# Nanobody design against a DUF2147 domain-containing protein

The target is a DUF2147 domain-containing protein from Bacteroidota.

Target sequence: MKRYLILLLVVFASTATRAQNHADKIIGVWLNEEKTTKIEIFKNGSSYSGKVIWLAQLNDVNGNPRLDKNNPDPDKRNQKILGLTIITGLKYSKNKWSGGSIYGPNRGQYANCSLILKSSGELQITVTKGVFSETKIWTKI

Starting nanobody, numbered sequentially along the chain: QVQLVESGGALVQPGGSLRLSCAASGFTFGSYDFRWYRQAPGKEREWVAGMSQWIGSTSYEDSVKGRFTISRDDARNTVYLQMNSLKPEDTAVYYCNVSRGRDYWGQGTQVTVSS

The predicted pose of the binder on its target:
């Protein structure tokens, strides 16, 4: 009885550690295909989030830092795009990070997102909203 | 079906200008990100410029910064590459590219910069 229980606990611990190690492989800095934006993916509690840490165009046409001026919440329209958390709520299961929300400051719109880490080391981002679906590739920096 | 058609390539002298067009069809244009690439004879295809609709930003390869400008006309479903101060090293076939589940490419348009 006790010997079998110990073996079960070791098997569970090994399986959980392996799944957590793979889930954390998306942590880091990623460059989008357009090379306009670097996103830092980090763990936030039991989920993963993404923050804008670099922009190819930091400033607007007037030389001021670009603001989230089209945000649906008027109280947020003066916040900078640099440093903005635009991905939230991703949860890992079965080799996929799912259930996430992605925010696009250019249009002030939210969409659903999911991630797959390809064997190449590239990150495949799928963005969906209604019938819209776009799949893009991000590269680890 | 997604289709991209590049046009506007020509023979020009050094210092000249060209505007390349990429007409897009078969998808809702305004939400997708676009990229320009080029391939010189005997070389690998290289990234030139990118446009993100999510961030609302553009980016350029270092050797073309200040000379090339990517833009779009949503009403015409067309992406442009304005190329100024052209140099012989800009000679290449230019391609536009969109990713929608997979990469889609046009047929390319030839730009030749020569005396």
């Amino acid at each position: 009885m006790k010997r079998y229980l110990i073996l079960l606990l070791v098997v569970f611990a090994s399986t959980a550690t392996r799944a957590q190690n793979h889930a954390d492989k998306i942590i880091g800095v990623w460059l989008n295909e357009e090379k306009t934006t670097k996103i830092e993916i980090f763990k936030n509690g039991s989920s993963y989030s993404g923050k804008v840490i670099w922009l190819a165009q930091l400033n607007d046409v007037n030389g001021n830092p670009r603001l989230d001026k089209n945000n649906p919440d008027p109280d947020k329209r003066n916040q900078k795009i640099l440093g903005l958390t635009i991905i939230t709520g991703l949860k890992y299961s079965k080799n996929k990070w799912s259930g996430g929300s992605i925010y696009g400051p250019n249009r002030g719109q939210y969409a659903n997102c999911s991630l797959i880490l390809k064997s190449s080391g590239e990150l495949q981002i799928t963005v969906t909203k209604g019938v819209f679906s776009e799949t893009k590739i991000w590269t680890k920096i | 079906q997604v289709q991209l058609v590049e046009s506007g390539g020509a023979l020009v002298q050094p210092g000249g200008s060209l505007r390349l067009s990429c007409a897009a069809s078969g998808f809702t244009f305004g939400s997708y990100d676009f990229r320009w690439y080029r391939q010189a004879p005997g070389k690998e295809r290289e990234w030139v410029a990118g446009m993100s609709q999510w961030i609302g930003s553009t980016s350029y390869e270092d050797s073309v910064k200040g000379r090339f400008t990517i833009s779009r006309d949503d009403a015409r479903n067309t992406v442009y590459l304005q190329m100024n101060s052209l140099k012989p090293e800009d000679t290449a076939v230019y391609y536009c590219n969109v990713s929608r589940g997979r990469d889609y490419w046009g047929q390319g348009t030839q730009v030749t910069v020569s005396s």

Every structure and binding outcome here is computed, and none has been measured.

## S52L

Mutant S52L is predicted to lower affinity sharply. In CDR2 of the parent sequence, Ser52 nestles against the target's Glu34 and Thr36. With leucine there, no reliable binding pose emerges, which suggests that a bulky, nonpolar side chain fits this polar spot poorly. Ser52 stays.

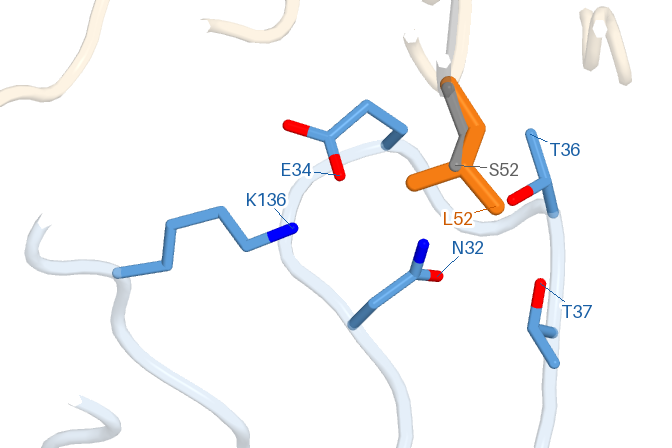
S52L overlaid on the earlier pose near target Glu34 and Thr36, with the old side chain gray, the new one orange and target residues blue. Each close-up shows one of several predicted models, with close polar atoms joined by dashes; the text goes by what most predictions agree on, which may be fewer bonds.

## S31H + R100H

Carrying S31H + R100H, the modelled complex appears more stable than that of the parent sequence. In CDR1, Ser31 touches the target's Phe132, whereas histidine reaches both Phe132 and Arg107. CDR3 position 100 only grazes target Ser133 with either residue. The broader contact of the histidine ring at 31 is a plausible cause, though neither substitution is tested alone. This mutant becomes the parent sequence.

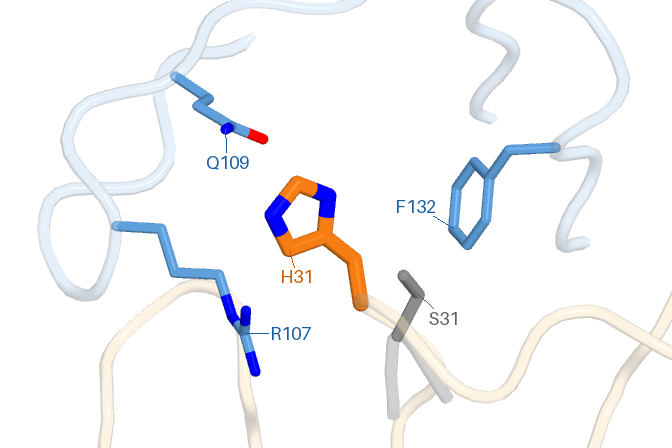
S31H beside target Arg107, Gln109 and Phe132.

## I55F

With I55F, the binder is predicted to fall far short of the parent sequence. Ile55, in CDR2, rests on the target's Thr37 and Pro105. Phenylalanine keeps Thr37 and a backbone hydrogen bond to target Arg66, but trades Pro105 for Ile39 and Ile86. Binder Trp54 also picks up target Arg107. These reasonable-looking contacts do not explain the drop, and the substitution is set aside.

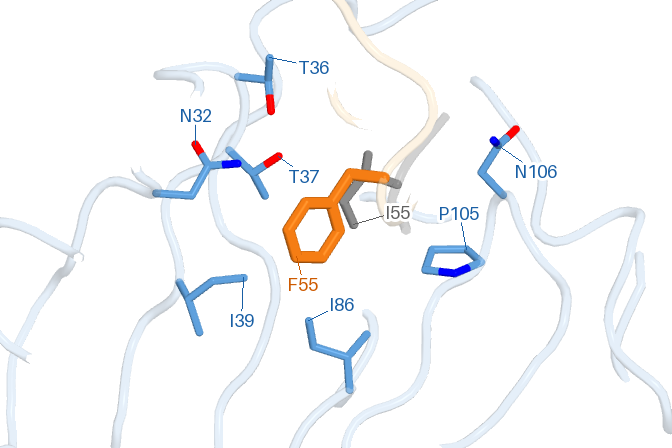
I55F among target Thr37, Ile39, Ile86 and Pro105.

## Y32G + D33N + G50P + S59F

Owing to Y32G + D33N + G50P + S59F, the predicted complex weakens greatly and has no dependable pose. In the parent sequence, Tyr32 lies against the target's Phe132 and Glu134, Asp33 forms a salt bridge with Lys136, and Ser59 hydrogen-bonds to the backbone of Lys35. The mutant removes the ring, the charge and the hydroxyl involved, while proline constrains the binder's backbone at 50. Any of these could be responsible, and none is kept.

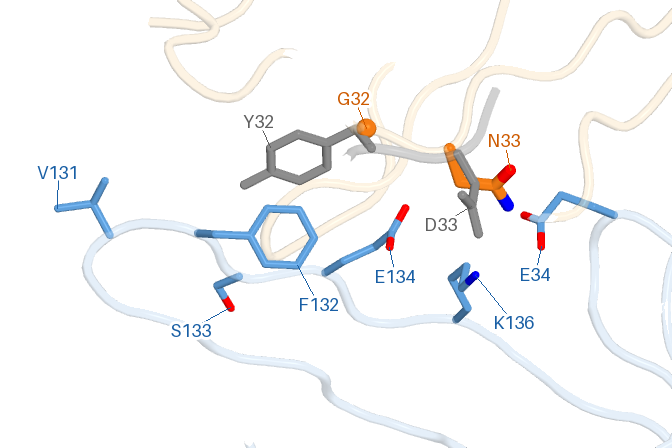
D33N and Y32G overlaid on the earlier pose near target Phe132, Glu134 and Lys136.

## G30R + S52D + I55F + S99R

When G30R + S52D + I55F + S99R is introduced, the complex is predicted to be tighter. In CDR3, Ser99 gives up a hydrogen bond to the backbone of target Thr135, and arginine instead forms a salt bridge with Glu33 and lies along Thr135, Lys136 and Ile137. Binder Asp52 adds a hydrogen bond to target Thr36. Binder Arg30 makes a backbone hydrogen bond to target Arg107, despite their like charges.

The binder's Phe55 now retains target Pro105 while also reaching Ile39, Val52 and Ile86. Since I55F alone fares badly, its value seems to depend on the accompanying substitutions. All four enter the parent sequence.

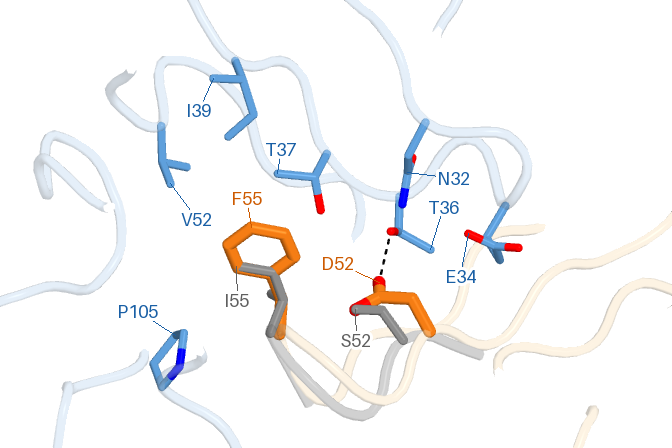
I55F and S52D near target Glu34, Thr36, Ile39, Val52 and Pro105.

## Y32D + F34L + D52N + S59G

Mutant Y32D + F34L + D52N + S59G is predicted to bind far more weakly, and no convincing pose is found. Aspartate at binder position 32 puts a negative charge where tyrosine meets the target's Glu134, which may be repulsive. Glycine at 59 removes the hydroxyl that bonds to target Lys35, and asparagine neutralizes position 52. Binder Phe34 is only marginally in contact to begin with. The effects cannot be separated, and the parent sequence stands.

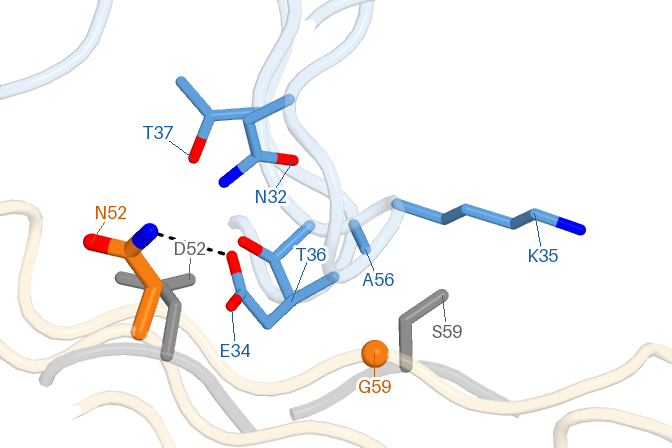
D52N and S59G near target Glu34, Lys35 and Thr36.

## R35K + W54Y + G56A + S59R

With R35K + W54Y + G56A + S59R, the modelled complex looks far less stable and lacks a trustworthy pose. In the parent sequence, Arg35 of CDR1 forms a salt bridge with the target's Glu34, and Trp54 of CDR2 covers a patch including Ile102, Tyr103 and Gly104. Lysine and tyrosine may not reproduce that geometry. The mutant also adds bulk at 56, whose backbone bonds to target Arg66, and replaces the hydrogen-bonding Ser59. It is discarded with no single cause identified.

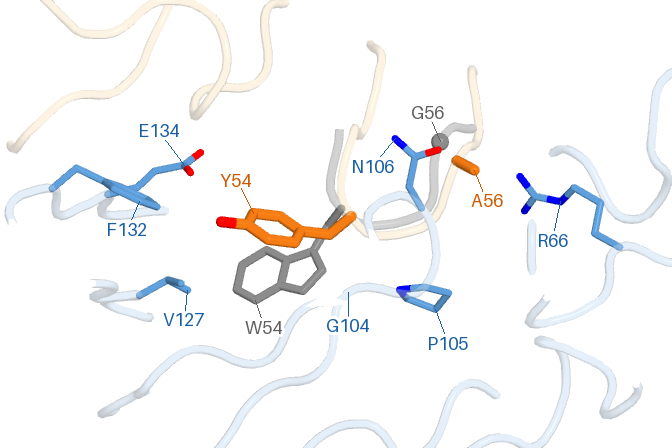
W54Y and G56A near target Arg66, Gly104, Pro105 and Asn106.

## H31Y + W54Q + S59Y + D103K

The binder with H31Y + W54Q + S59Y + D103K is predicted to underperform the parent sequence by a wide margin. Gln54 keeps the backbone hydrogen bond to target Asn106 and adds a bond to Arg107, but of tryptophan's packing partners it retains only Gly104. Binder Tyr59 loses serine's bond to target Lys35.

There are apparent gains too: binder Tyr31 extends to target Gln109, and D103K removes a negative charge near target Glu33. The lost packing and hydrogen bonding may outweigh them. Nothing is carried forward.

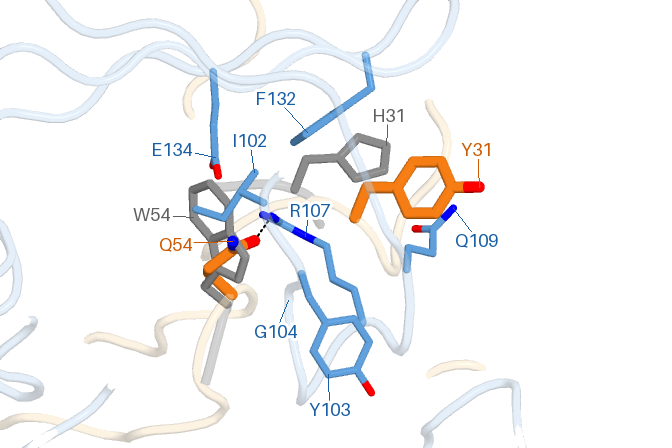
W54Q and H31Y near target Ile102, Gly104, Arg107, Gln109 and Phe132.

## W54M

Owing to W54M, the complex is predicted to strengthen. Methionine still touches the target's Ile102 and Lys136 and preserves the backbone bond to Asn106, while giving up tryptophan's contacts with Tyr103, Gly104 and Val127. Elsewhere, the binder's framework residue Asp74 gains a salt bridge to target Arg107, and Gly56 loses its bond to target Arg66.

A flexible, nonpolar chain may settle here more easily than a rigid ring system, although the contacts alone do not establish why. Met54 joins the parent sequence.

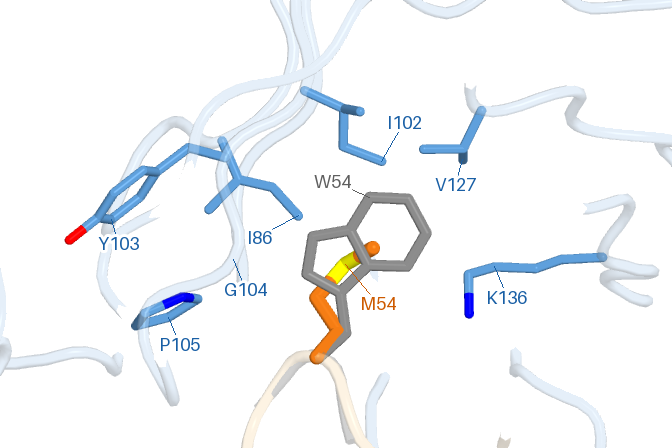
W54M beside target Ile102, Tyr103, Gly104, Val127 and Lys136.

## R30W + H31L + D52R + M54W

When R30W + H31L + D52R + M54W is introduced, predicted binding is much weaker, with no credible pose. The mutant reverses W54M and replaces the binder residues that meet target Arg107 and Phe132. It also puts a long, positive side chain at 52, where aspartate bonds to target Thr36. Crowding there would be consistent with S52L, but this mutant does not isolate it. The parent sequence is unchanged.

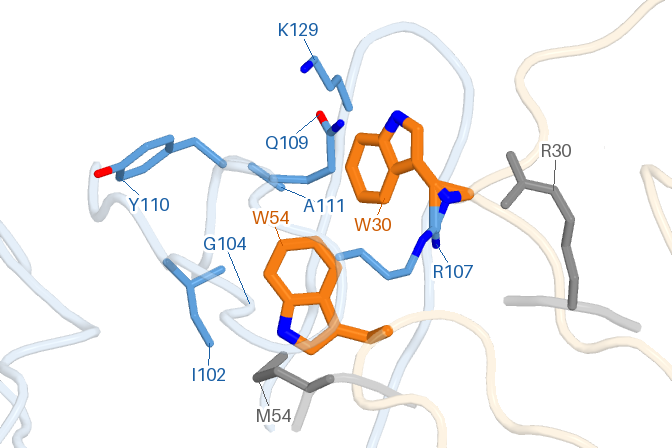
M54W and R30W near target Ile102, Gly104, Arg107 and Gln109.

## R30I + D33M + G50R + T58V

Mutant R30I + D33M + G50R + T58V is predicted to lose much of its affinity, and its pose shifts. Met33 cannot form aspartate's salt bridge to the target's Lys136, and binder Arg35 stops packing against target Glu33 and Glu34. Binder Ile30 now meets target Val127, Lys129 and Glu134, while Val58 keeps the backbone bond to Gln57. Arg50 finds no lasting partner, so its bulk may simply displace the binder. The mutant is dropped.

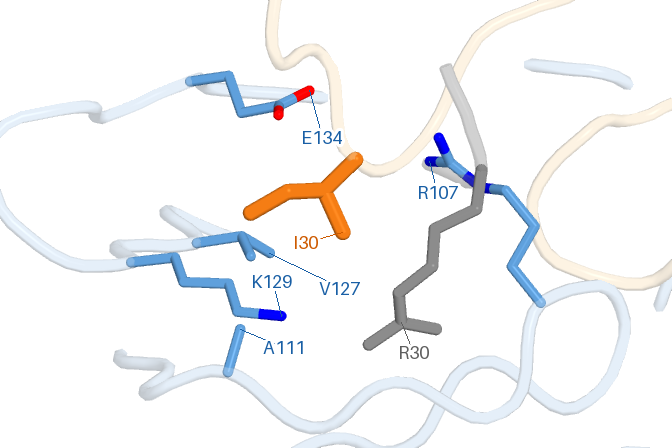
R30I near target Arg107, Val127, Lys129 and Glu134, with the old binder overlaid on the new pose.

## Y32A + Q53S + F55D + S57V

Carrying Y32A + Q53S + F55D + S57V, the complex appears far less stable in the prediction, and no pose is well supported. In the parent sequence, Phe55 sits among the target's Val52, Ile81, Ile86 and Pro105, where a charged aspartate is probably costly. The mutant also loses the Tyr32 ring, shortens Gln53 beside target Arg107 and removes the Ser57 hydroxyl near target Arg66. Their individual shares are unknown, and all four are left behind.

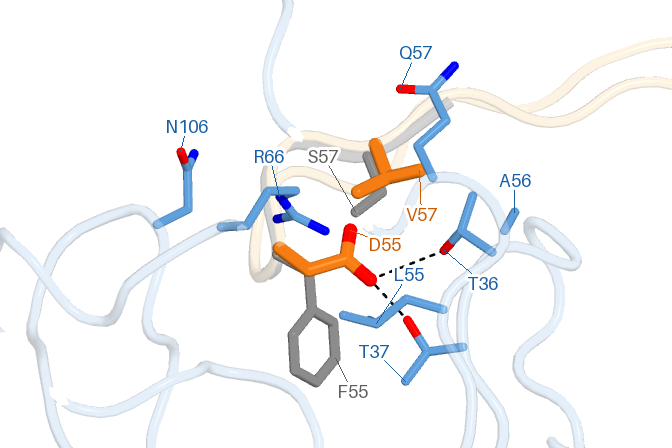
F55D and S57V near target Thr36, Thr37, Gln57 and Arg66.

## H31S + D33N + F55L + S57V

With H31S + D33N + F55L + S57V, the binder is expected to perform much like the parent sequence. Ser31 loses the contact with target Phe132, and Asn33 exchanges the salt bridge to Lys136 for a hydrogen bond to Glu34. Leu55 no longer reaches target Ile81 or Ile86, though binder Met54 picks up Ile86. Val57 trades a hydrogen bond to target Arg66 for packing on Gln57.

Removing the negative charge beside target Glu34 may offset some of the losses. With no net gain, the parent sequence is retained.

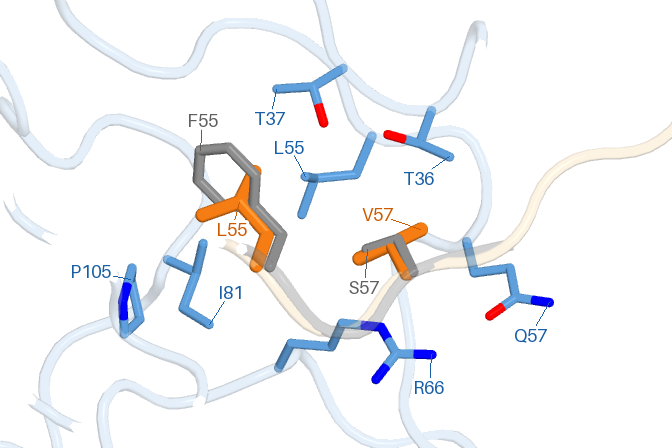
F55L and S57V near target Thr36, Gln57, Arg66, Ile81 and Pro105.

## F55L

Owing to F55L alone, the modelled complex weakens greatly. Leucine holds on to the target's Thr37 and Pro105 but loses Val52, Ile81 and Ile86, so it may underfill the hydrophobic patch. The previous mutant tolerates the same leucine, which suggests that its other substitutions compensate, perhaps partly through Met54 covering target Ile86. Phe55 stays.

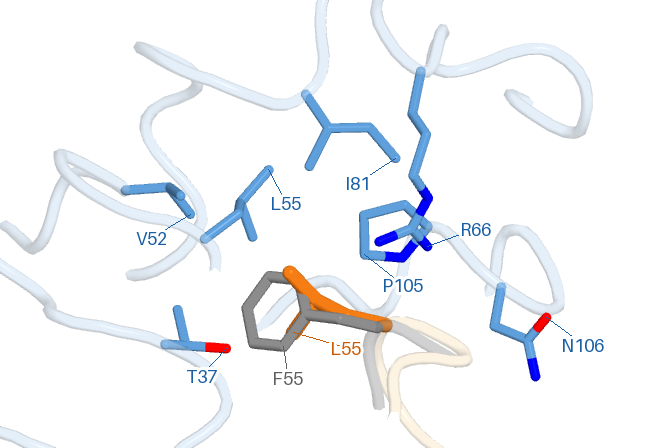
F55L among target Thr37, Val52, Ile81 and Pro105.

## F34V + Q53S

When F34V + Q53S is introduced, predicted binding is about the same. Binder position 34 only brushes the target's Glu34 with either residue. Ser53 loses glutamine's packing on target Arg107 but keeps the hydrogen bond to Asn106, which uses the binder's backbone. The salt bridge from binder Asp74 to Arg107 also disappears without evident cost. These positions seem fairly tolerant, but the parent sequence is kept.

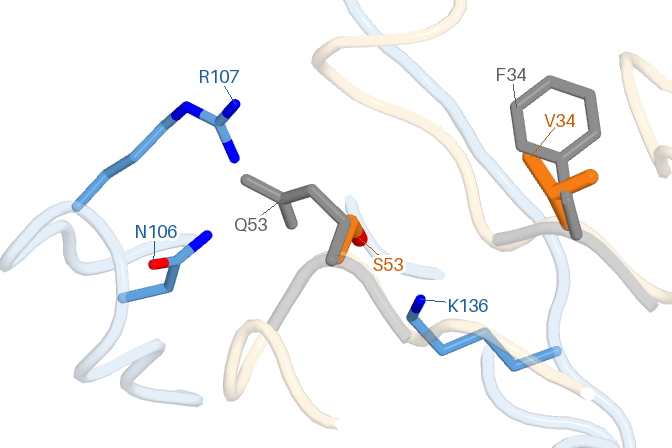
Q53S and F34V with target Asn106, Arg107 and Lys136.

## D52G + G56Y

Mutant D52G + G56Y is predicted to reduce affinity severely, leaving no reliable pose. Glycine at 52 removes the side chain that bonds to the target's Thr36. Tyrosine at 56 puts a large ring where glycine skims target Gln57, Arg66 and Asn106, and it may clash or distort CDR2. Either could explain the result, and neither is adopted.

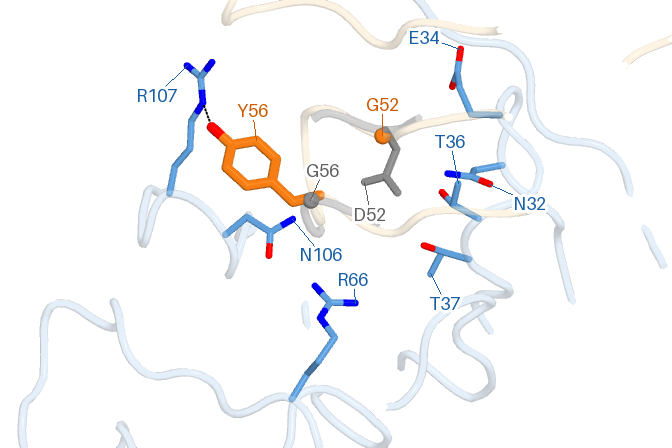
G56Y and D52G near target Thr36, Arg66 and Asn106.

## The best design

The best design is the parent sequence established by W54M, which carries G30R + S31H + S52D + W54M + I55F + S99R + R100H. It is predicted to bind far better than the starting nanobody, with a confidently modelled interface.

Final sequence: QVQLVESGGALVQPGGSLRLSCAASGFTFRHYDFRWYRQAPGKEREWVAGMDQMFGSTSYEDSVKGRFTISRDDARNTVYLQMNSLKPEDTAVYYCNVRHGRDYWGQGTQVTVSS

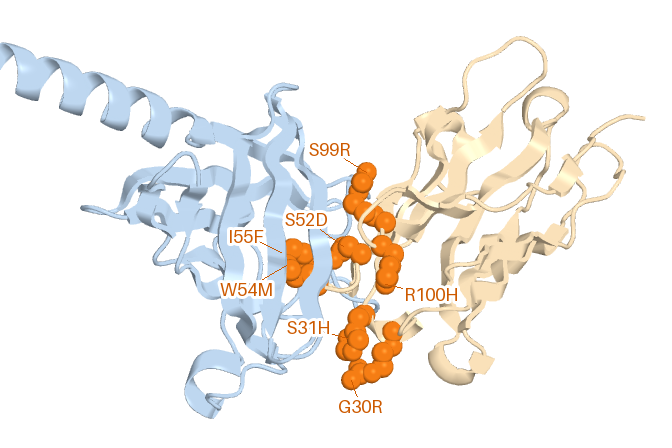
The final complex, with the target pale blue, the binder pale orange and side chains that differ from the start as orange spheres.

## What this target wants

In CDR2, the predictions favor a flexible, nonpolar methionine at 54 against target Ile102 and Lys136, with a backbone bond to Asn106. They favor phenylalanine at 55 among target Val52, Ile81, Ile86 and Pro105, though only alongside other substitutions. Small polar side chains suit binder positions 52 and 59, near target Glu34, Lys35 and Thr36.

Outside CDR2, the favored design places the rings of His31 and Tyr32 against target Phe132, and Arg30 beside target Arg107. Its Arg35 and Arg99 pair with the target's acidic Glu34 and Glu33. Binder Asp33 pairs with target Lys136, although asparagine is tolerated there in one combination.

The predictions argue most directly against leucine at binder position 52, and against shrinking Phe55 to leucine on its own. More tentatively, because the evidence comes from combined substitutions, they disfavor charge at 55 and the replacement of Tyr32, Gly50, Gly56 or Ser59.